# A nanobody against a dimethylamine methyltransferase

A lone arginine on a loop marks the edge of an otherwise helical site, rich in lysines and aliphatic side chains, on a dimethylamine methyltransferase from Thermodesulfobacteriota. A nanobody directed at this site was mutated one position at a time, and each candidate was compared with the best design so far. All structures and outcomes described here were computed, and none was measured in an assay.

Target sequence, possibly one domain of the enzyme: MTHSDAGNYKAKHPSDIKINENIAKAVEKKSIDGMITCADAEIIADALRVTMRDVGLAVDMMEIRISKCQLGLFGYSPEKMIVKPADGVSEVLEKSIREALLNGRLPCTAAWNIATQFGIPKMEVSAACEALKIKVKPCQLGAF

Starting nanobody: EVQLVESGGGLVQAGGSLRLSCVASGIIDEDDIMAWYRQPPGNERDWVATIIDTFTLYADSVKGRFTVSRDNAKNTLYLQMNSLEPEDTATYYCWDLNDLIWGQGTLVTVSS

Backbone model:
Amino acid sequence: MTHSDAGNYKAKHPSDIKINENIAKAVEKKSIDGMITCADAEIIADALRVTMRDVGLAVDMMEIRISKCQLGLFGYSPEKMIVKPADGVSEVLEKSIREALLNGRLPCTAAWNIATQFGIPKMEVSAACEALKIKVKPCQLGAF
Amino acid sequence: EVQLVESGGGLVQAGGSLRLSCVASGIIDEDDIMAWYRQPPGNERDWVATIIDTFTLYADSVKGRFTVSRDNAKNTLYLQMNSLEPEDTATYYCWDLNDLIWGQGTLVTVSS
């Protein structure tokens, strides 16, 4: 993912300003103790028809932390390393992961797409990545 | 526990109108995000409209024909459907973000 010229000057429309305020309102309603789960952020994005990136920006601006990453990569304190390396990774799954790499890393969006494609839990894709020593980046919400 | 009950469905001819209601049977936060979805026969559930406070969003297929509104005093969400088309035939569901609950649905059939 390369940003050679992402600097478009987009004029904010009144509806865009209102949608950002509604994202913030929804995040405030779903946050607990200054944290919102990745799953709740996804539900907000779907309900308001905005991107996960839009929600992630709102969460960041509000200084709210993201917890319970749906890939199991962070946000389970005090528990750590809740996703163990898979015992084995099928040749087809490994190929799909490696073909989806961007700069040697698997984007969170690609990991979710692979989970859907293979009909497996998102954390099982994470477990495969652990076994293959492949890092997941970036998070769709911008947490990493 | 909050329950959502949809009503107002029925058989209507193309070009007609219906108003659906969704009544919450418990206490619901008046600035909750609520939505209407629909499931055409043999198809997946599709998003129709969302309301948060007074802000509304509509699917392109219903924009200009459907209006979502809310009566907080009655804990009721409405969907006014005008200029109905056979493609609008579906079971319509009410949904609430805060409690992540669905109603049982109300069937709308639009005949030619």
């Amino acid at each position: 993912m390369t940003h050679s010229d992402a600097g478009n000057y987009k004029a904010k429309h009144p509806s865009d300003i209102k949608i950002n305020e509604n994202i913030a309102k929804a995040v405030e309603k779903k946050s607990i103790d200054g944290m919102i789960t990745c799953a709740d952020a996804e539900i907000i994005a779907d309900a308001l028809r905005v991107t996960m990136r839009d929600v992630g920006l709102a969460v960041d601006m509000m200084e709210i932390r993201i917890s319970k990453c749906q890939l199991g990569l962070f946000g389970y304190s005090p528990e750590k390393m809740i996703v163990k390396p898979a015992d084995g990774v099928s040749e087809v799954l490994e190929k799909s992961i490696r073909e989806a790499l961007l700069n040697g890393r698997l984007p969170c969006t690609a990991a979710w797409n692979i989970a859907t494609q293979f009909g497996i839990p998102k954390m099982e894709v994470s477990a495969a990545c652990e076994a293959l020593k492949i890092k997941v980046k970036p998070c769709q919400l911008g947490a990493f | 526990e909050v329950q959502l009950v949809e009503s107002g469905g029925g058989l209507v001819q193309a070009g007609g109108s219906l108003r659906l209601s969704c009544v919450a049977s418990g206490i619901i936060d008046e600035d909750d995000i609520m939505a209407w979805y629909r499931q055409p026969p043999g198809n997946e559930r599709d998003w129709v409209a969302t309301i948060i406070d007074t802000f509304t969003l509509y699917a392109d297929s219903v924009k200009g024909r459907f209006t979502v509104s809310r009566d907080n005093a009655k804990n009721t969400l409405y969907l006014q459907m005008n200029s109905l088309e056979p493609e609008d035939t579906a079971t319509y569901y009410c949904w609430d973000l805060n409690d992540l609950i669905w109603g049982q649905g109300t069937l709308v059939t639009v005949s030619s």

Residues are numbered sequentially along each chain, without an antibody numbering scheme. In the starting model, the nanobody's CDR1 met target Lys25, Lys29 and Leu48, while CDR2 ran from target Ile19 and Asn22 across to Ala47 and Leu48. CDR3 lay against target Ile43 and Ala47, and framework Trp47 rested on the loop arginine, target Arg49.

## The outer contacts of CDR3 and CDR2

The Leu100Thr mutation in CDR3 left predicted binding essentially unchanged. Leucine had rested against target Ile43, whereas the smaller, more polar threonine only grazed Ile43 and Lys30. Hydrogen bonds appeared elsewhere, from binder Tyr37 to target Asp46 and from the backbone of binder Leu97 to target Lys30, and may have offset the loss. The starting design was kept.

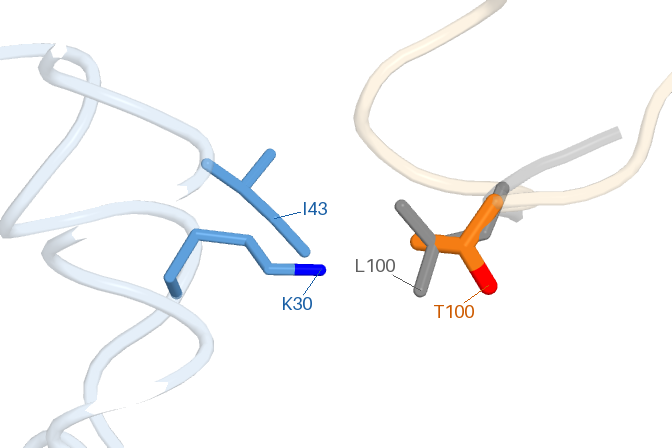
Leu100Thr beside target Lys30 and Ile43, with the old side chain in gray, the new one in orange and target residues in blue. Each close-up shows one of several predicted models, with close polar atoms joined by dashes; the text counts only contacts that most of the models share.

Phe55Ile, in CDR2, ranked worse. The phenylalanine ring had lain against target Ile19 and Asn22, and with isoleucine the complex could not be modelled reliably. Both side chains are hydrophobic, so the ring's reach or flat shape probably mattered.

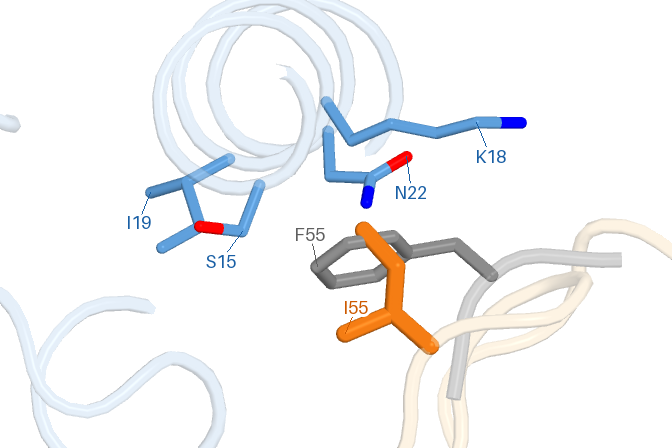
Phe55Ile with target Ser15, Lys18, Ile19 and Asn22.

## CDR1, CDR2 and the helix bearing Lys25 and Lys29

Asp29Leu, in CDR1, was disfavored by the calculation. It removed the carboxylate that formed a salt bridge with target Lys29, and the candidate had no dependable placement on the target. That left it unclear whether the cause was the missing charge or the leucine itself.

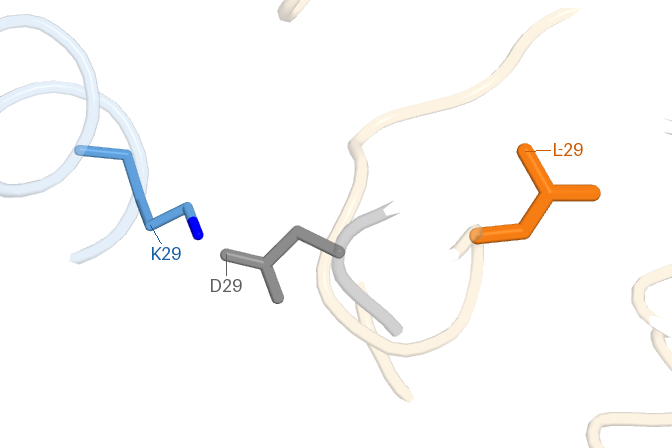
Asp29Leu near target Lys29, with the variant laid onto the earlier design's pose.

Two residues along, Asp31Trp reduced predicted binding. The aspartate had nestled against target Lys25 and paired with its charge. No trustworthy model emerged with tryptophan, whose large ring may have been hard to accommodate beside the lysines.

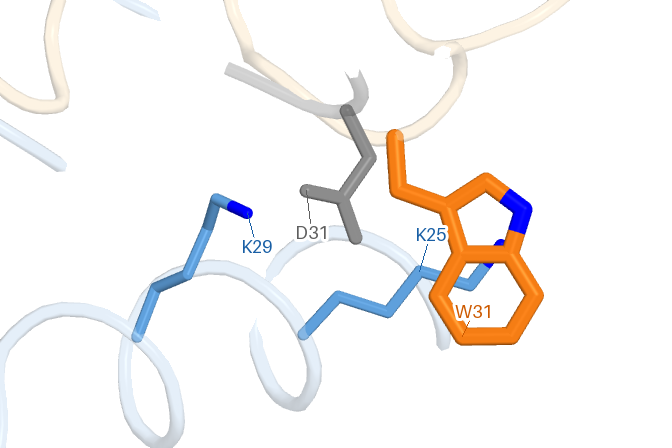
Asp31Trp with target Lys25 and Lys29.

Ile52Leu, in CDR2, was predicted to be harmless, though it brought no gain and was not adopted. Leucine touched target Asn22 and Lys25 just as isoleucine had, suggesting that either isomer could cover this stretch of helix. Nearby, binder Asp31 lost its close packing with target Lys25, and binder Phe55 drew away from target Ile19.

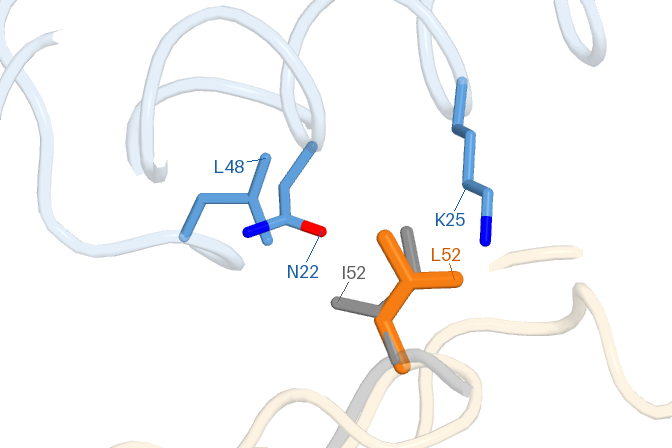
Ile52Leu with target Asn22, Lys25 and Leu48.

With Asp31Asn, the ranking stayed about level and the starting design remained in place. The neutral amide gave up the salt bridge and snug contact with target Lys25, merely brushing Lys25 and Lys29. The charge therefore seemed dispensable, which pointed to bulk as the likelier problem with tryptophan.

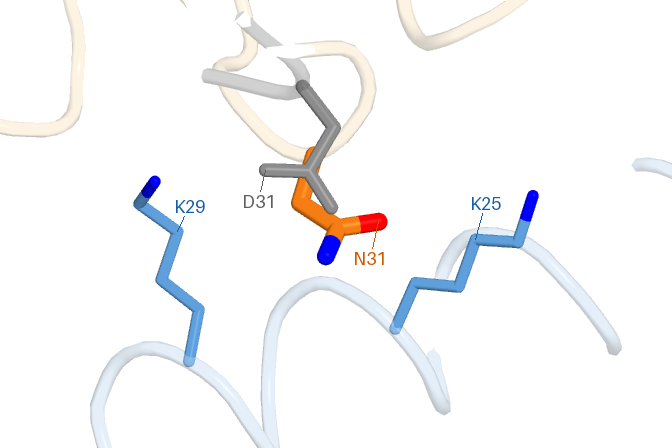
Asp31Asn with target Lys25 and Lys29.

## The CDR2 hairpin

Phe55Arg was predicted to be very harmful. The ring's contacts with target Ile19 and Asn22 gave way to a complex too uncertain to interpret. Like isoleucine, arginine lacks an aromatic ring, and its positive charge may have been a further liability near a lysine-rich surface.

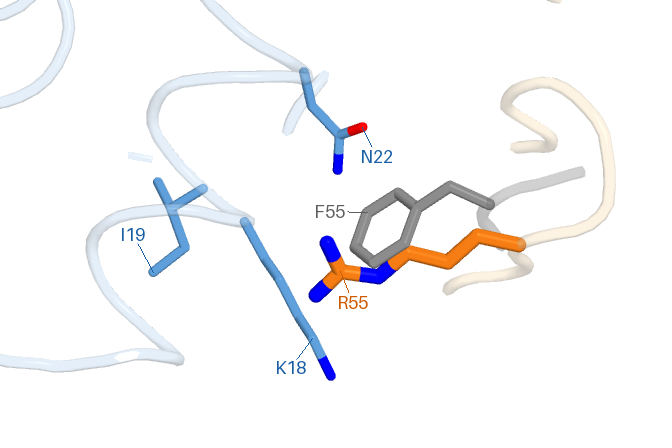
Phe55Arg with target Lys18, Ile19 and Asn22.

Leu57Ser sharply reduced predicted binding. Binder Leu57 had made a hydrophobic contact with target Leu48, and the serine candidate found no convincing position on the target. A short, polar side chain would be expected to leave that leucine poorly covered.

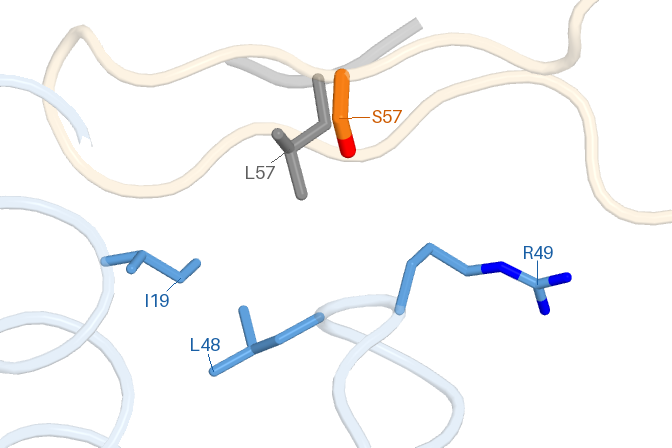
Leu57Ser with target Ile19, Leu48 and Arg49.

## CDR3 beside Lys29 and Lys30

Asn98Asp made no appreciable difference to predicted binding and was not carried forward. Asparagine had only skimmed target Lys29 and Lys30, while aspartate formed a salt bridge with Lys29. Meanwhile, binder Asp31 no longer sat closely against target Lys25. An exposed ion pair often yields little because both partners must shed water, which may explain the flat result.

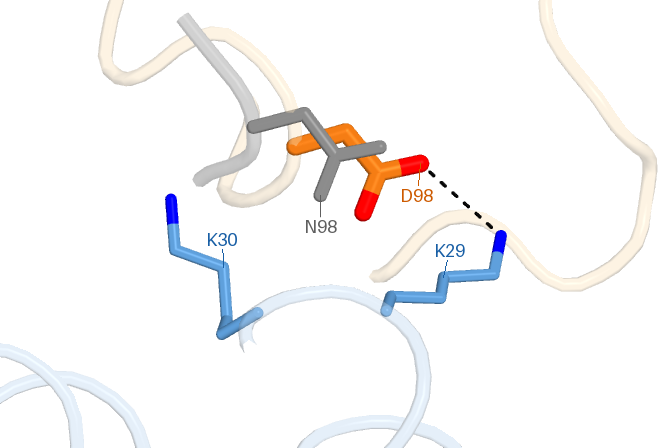
Asn98Asp with target Lys29 and Lys30.

## The helix end at Ala47 and Leu48

Thr50Ile, in CDR2, ranked far worse. Threonine had hydrogen-bonded to the backbone of target Ala47, and without it the binding arrangement became uncertain. Isoleucine keeps the branched shape but is larger and has no hydroxyl, so it probably left a backbone carbonyl without its partner.

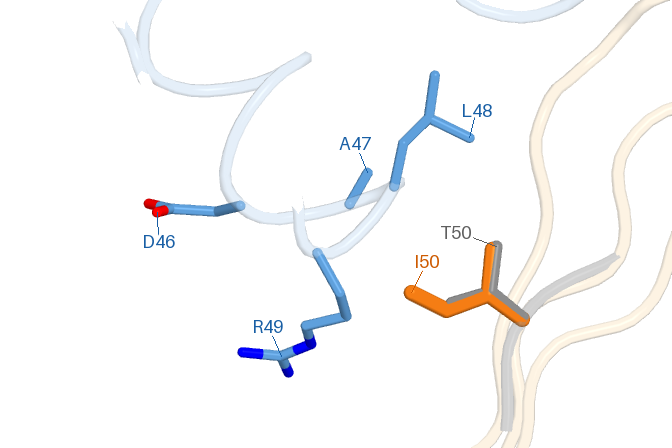
Thr50Ile with target Asp46, Ala47, Leu48 and Arg49, the variant laid onto the earlier design's pose.

Ile33Leu, in CDR1, improved predicted binding and became the best design so far. Isoleucine had contacted target Leu48, whereas leucine reached both Ala47 and Leu48. Moving the branch one carbon outward apparently fitted this nonpolar patch more closely, even though binder Phe55 lost contact with target Ile19.

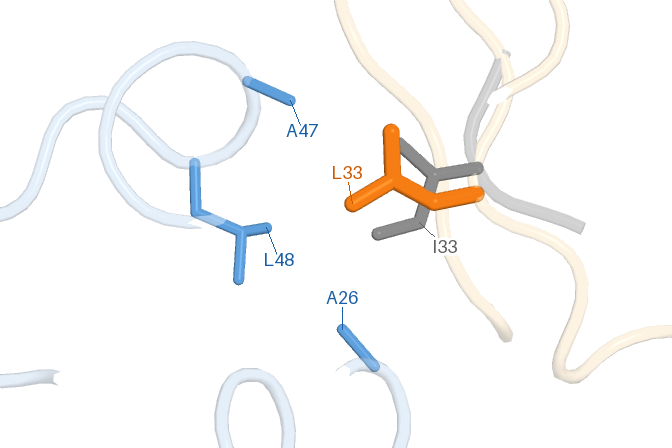
Ile33Leu with target Ala26, Ala47 and Leu48.

Made in the design carrying Leu33, Thr50Asp was strongly disfavored. The hydrogen bond to the backbone of target Ala47 was again at stake, and again no reliable complex was obtained. Aspartate is polar, but its carboxylate cannot donate a hydrogen bond to a carbonyl. Both replacements thus suggested a need for a small donor here.

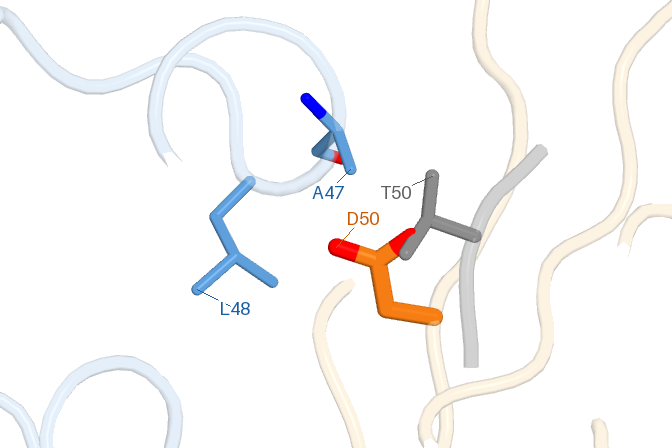
Thr50Asp with target Ala47 and Leu48.

## CDR1 and CDR3 around Lys29, Lys30 and Ile43

Asn98Leu ranked better and joined Leu33 in the best design so far. In this background the backbone of binder residue 98 hydrogen-bonded to target Lys30 both before and after the mutation, so the contacts did not explain the gain. One possibility was that leucine suited the hydrocarbon stems of the neighboring lysines.

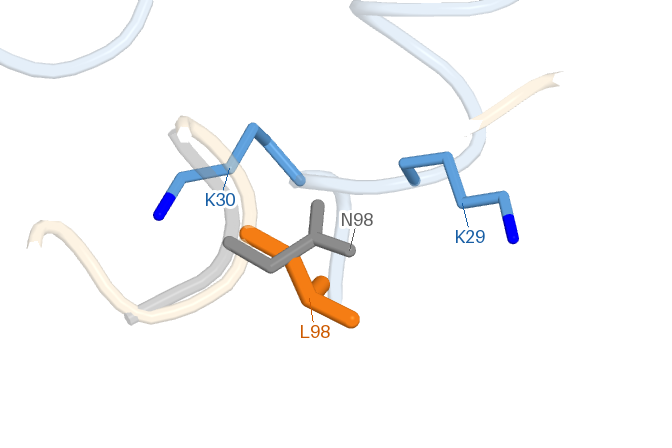
Asn98Leu with target Lys29 and Lys30.

Asp29Ile was predicted to be helpful, and it too was carried forward. The salt bridge with target Lys29 disappeared, and isoleucine made no lasting contact with the target. Binder Asp32 also lost a salt bridge with Lys29, and binder Asp31 lost both its packing and its ion pair with target Lys25. In exchange, the backbone of Asp31 hydrogen-bonded to target Lys29, and binder Ile52 reached target Ala26.

The benefit therefore seemed indirect, perhaps a resettling of CDR1. Leucine had removed the same charge and ranked worse, so the difference may have lain in side-chain shape or in the two mutations acquired since.

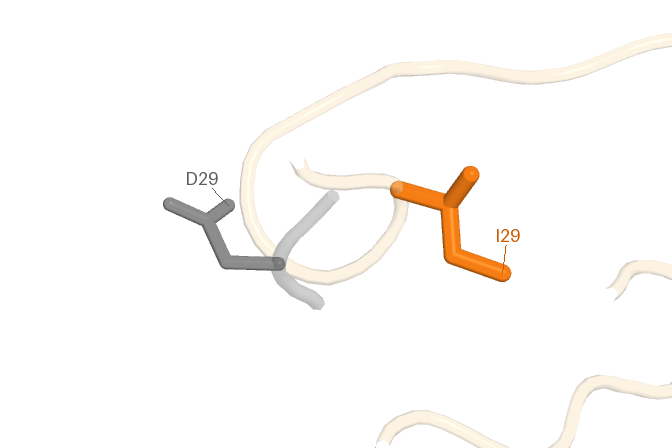
Asp29Ile, with the old binder laid onto the new pose and no target residue close enough to be drawn.

Leu100Val caused a large drop in predicted binding and was discarded. Valine still touched target Ile43, as leucine had, but binder Leu57 lost contact with target Arg49 elsewhere in the interface. These changes hardly accounted for so large an effect. Similarly sized threonine had been tolerated in the starting design, so shortening alone was not a sufficient explanation.

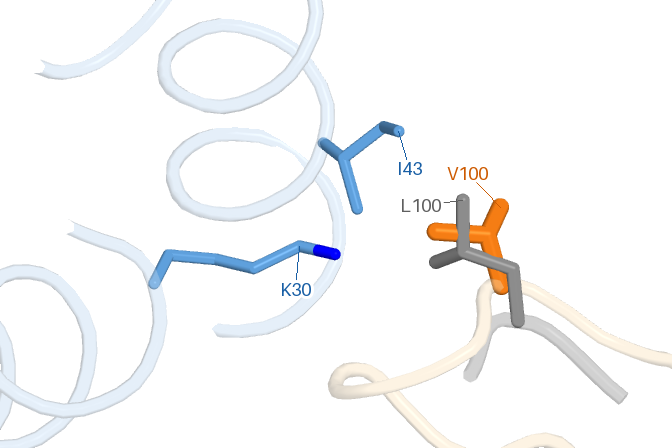
Leu100Val with target Lys30 and Ile43.

Leu98Glu ranked worse than the best design so far. Leucine by now lay against target Lys29 and kept its backbone hydrogen bond to target Lys30. Glutamate preserved both contacts and added a salt bridge with Lys29. As with aspartate earlier, the ion pair brought no advantage, plausibly because it did not repay the cost of drawing a charge out of water.

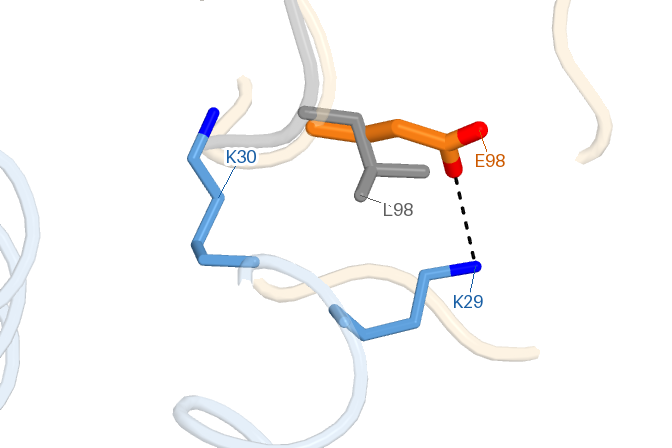
Leu98Glu with target Lys29 and Lys30.

## The assembled interface

The best design overall combined Asp29Ile, Ile33Leu and Asn98Leu. It ranked far better than the starting nanobody, although its interface was predicted with only moderate confidence.

Final nanobody: EVQLVESGGGLVQAGGSLRLSCVASGIIIEDDLMAWYRQPPGNERDWVATIIDTFTLYADSVKGRFTVSRDNAKNTLYLQMNSLEPEDTATYYCWDLLDLIWGQGTLVTVSS

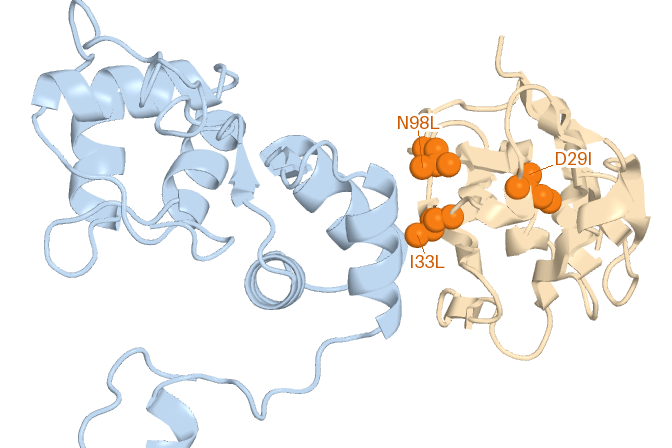
The whole final complex, with the target in pale blue, the binder in pale orange and side chains that differ from the start as orange spheres.

The predictions favored close nonpolar coverage of target Ala47 and Leu48, provided by leucines at binder positions 33 and 57. Beside them, they favored a small hydrogen-bond donor, Thr50, for the backbone of target Ala47. Phenylalanine was preferred at binder position 55 against target Asn22, and Leu100 was the safest choice against target Ile43. Position 52 accepted either isoleucine or leucine along the helix bearing target Lys25.

Other modelled contacts were never tested by mutation. Binder Trp47 rested on target Arg49, Trp95 covered target Ile43 and Ala47, Leu97 lay against target Ala26, Lys30 and Ile44, and Asp53 formed a salt bridge with target Lys25.

Around target Lys29 and Lys30, the calculations favored backbone hydrogen bonds, from binder residues 31, 97 and 98, and a leucine at position 98 over additional acidic partners. Isoleucine was favored at binder position 29, apparently for an indirect effect that should not be assumed for other hydrophobic residues. The choices to avoid, by these predictions, were isoleucine or aspartate at binder position 50, serine at 57, isoleucine or arginine at 55, tryptophan at 31, valine at 100, glutamate at 98 and, at least in the starting background, leucine at 29.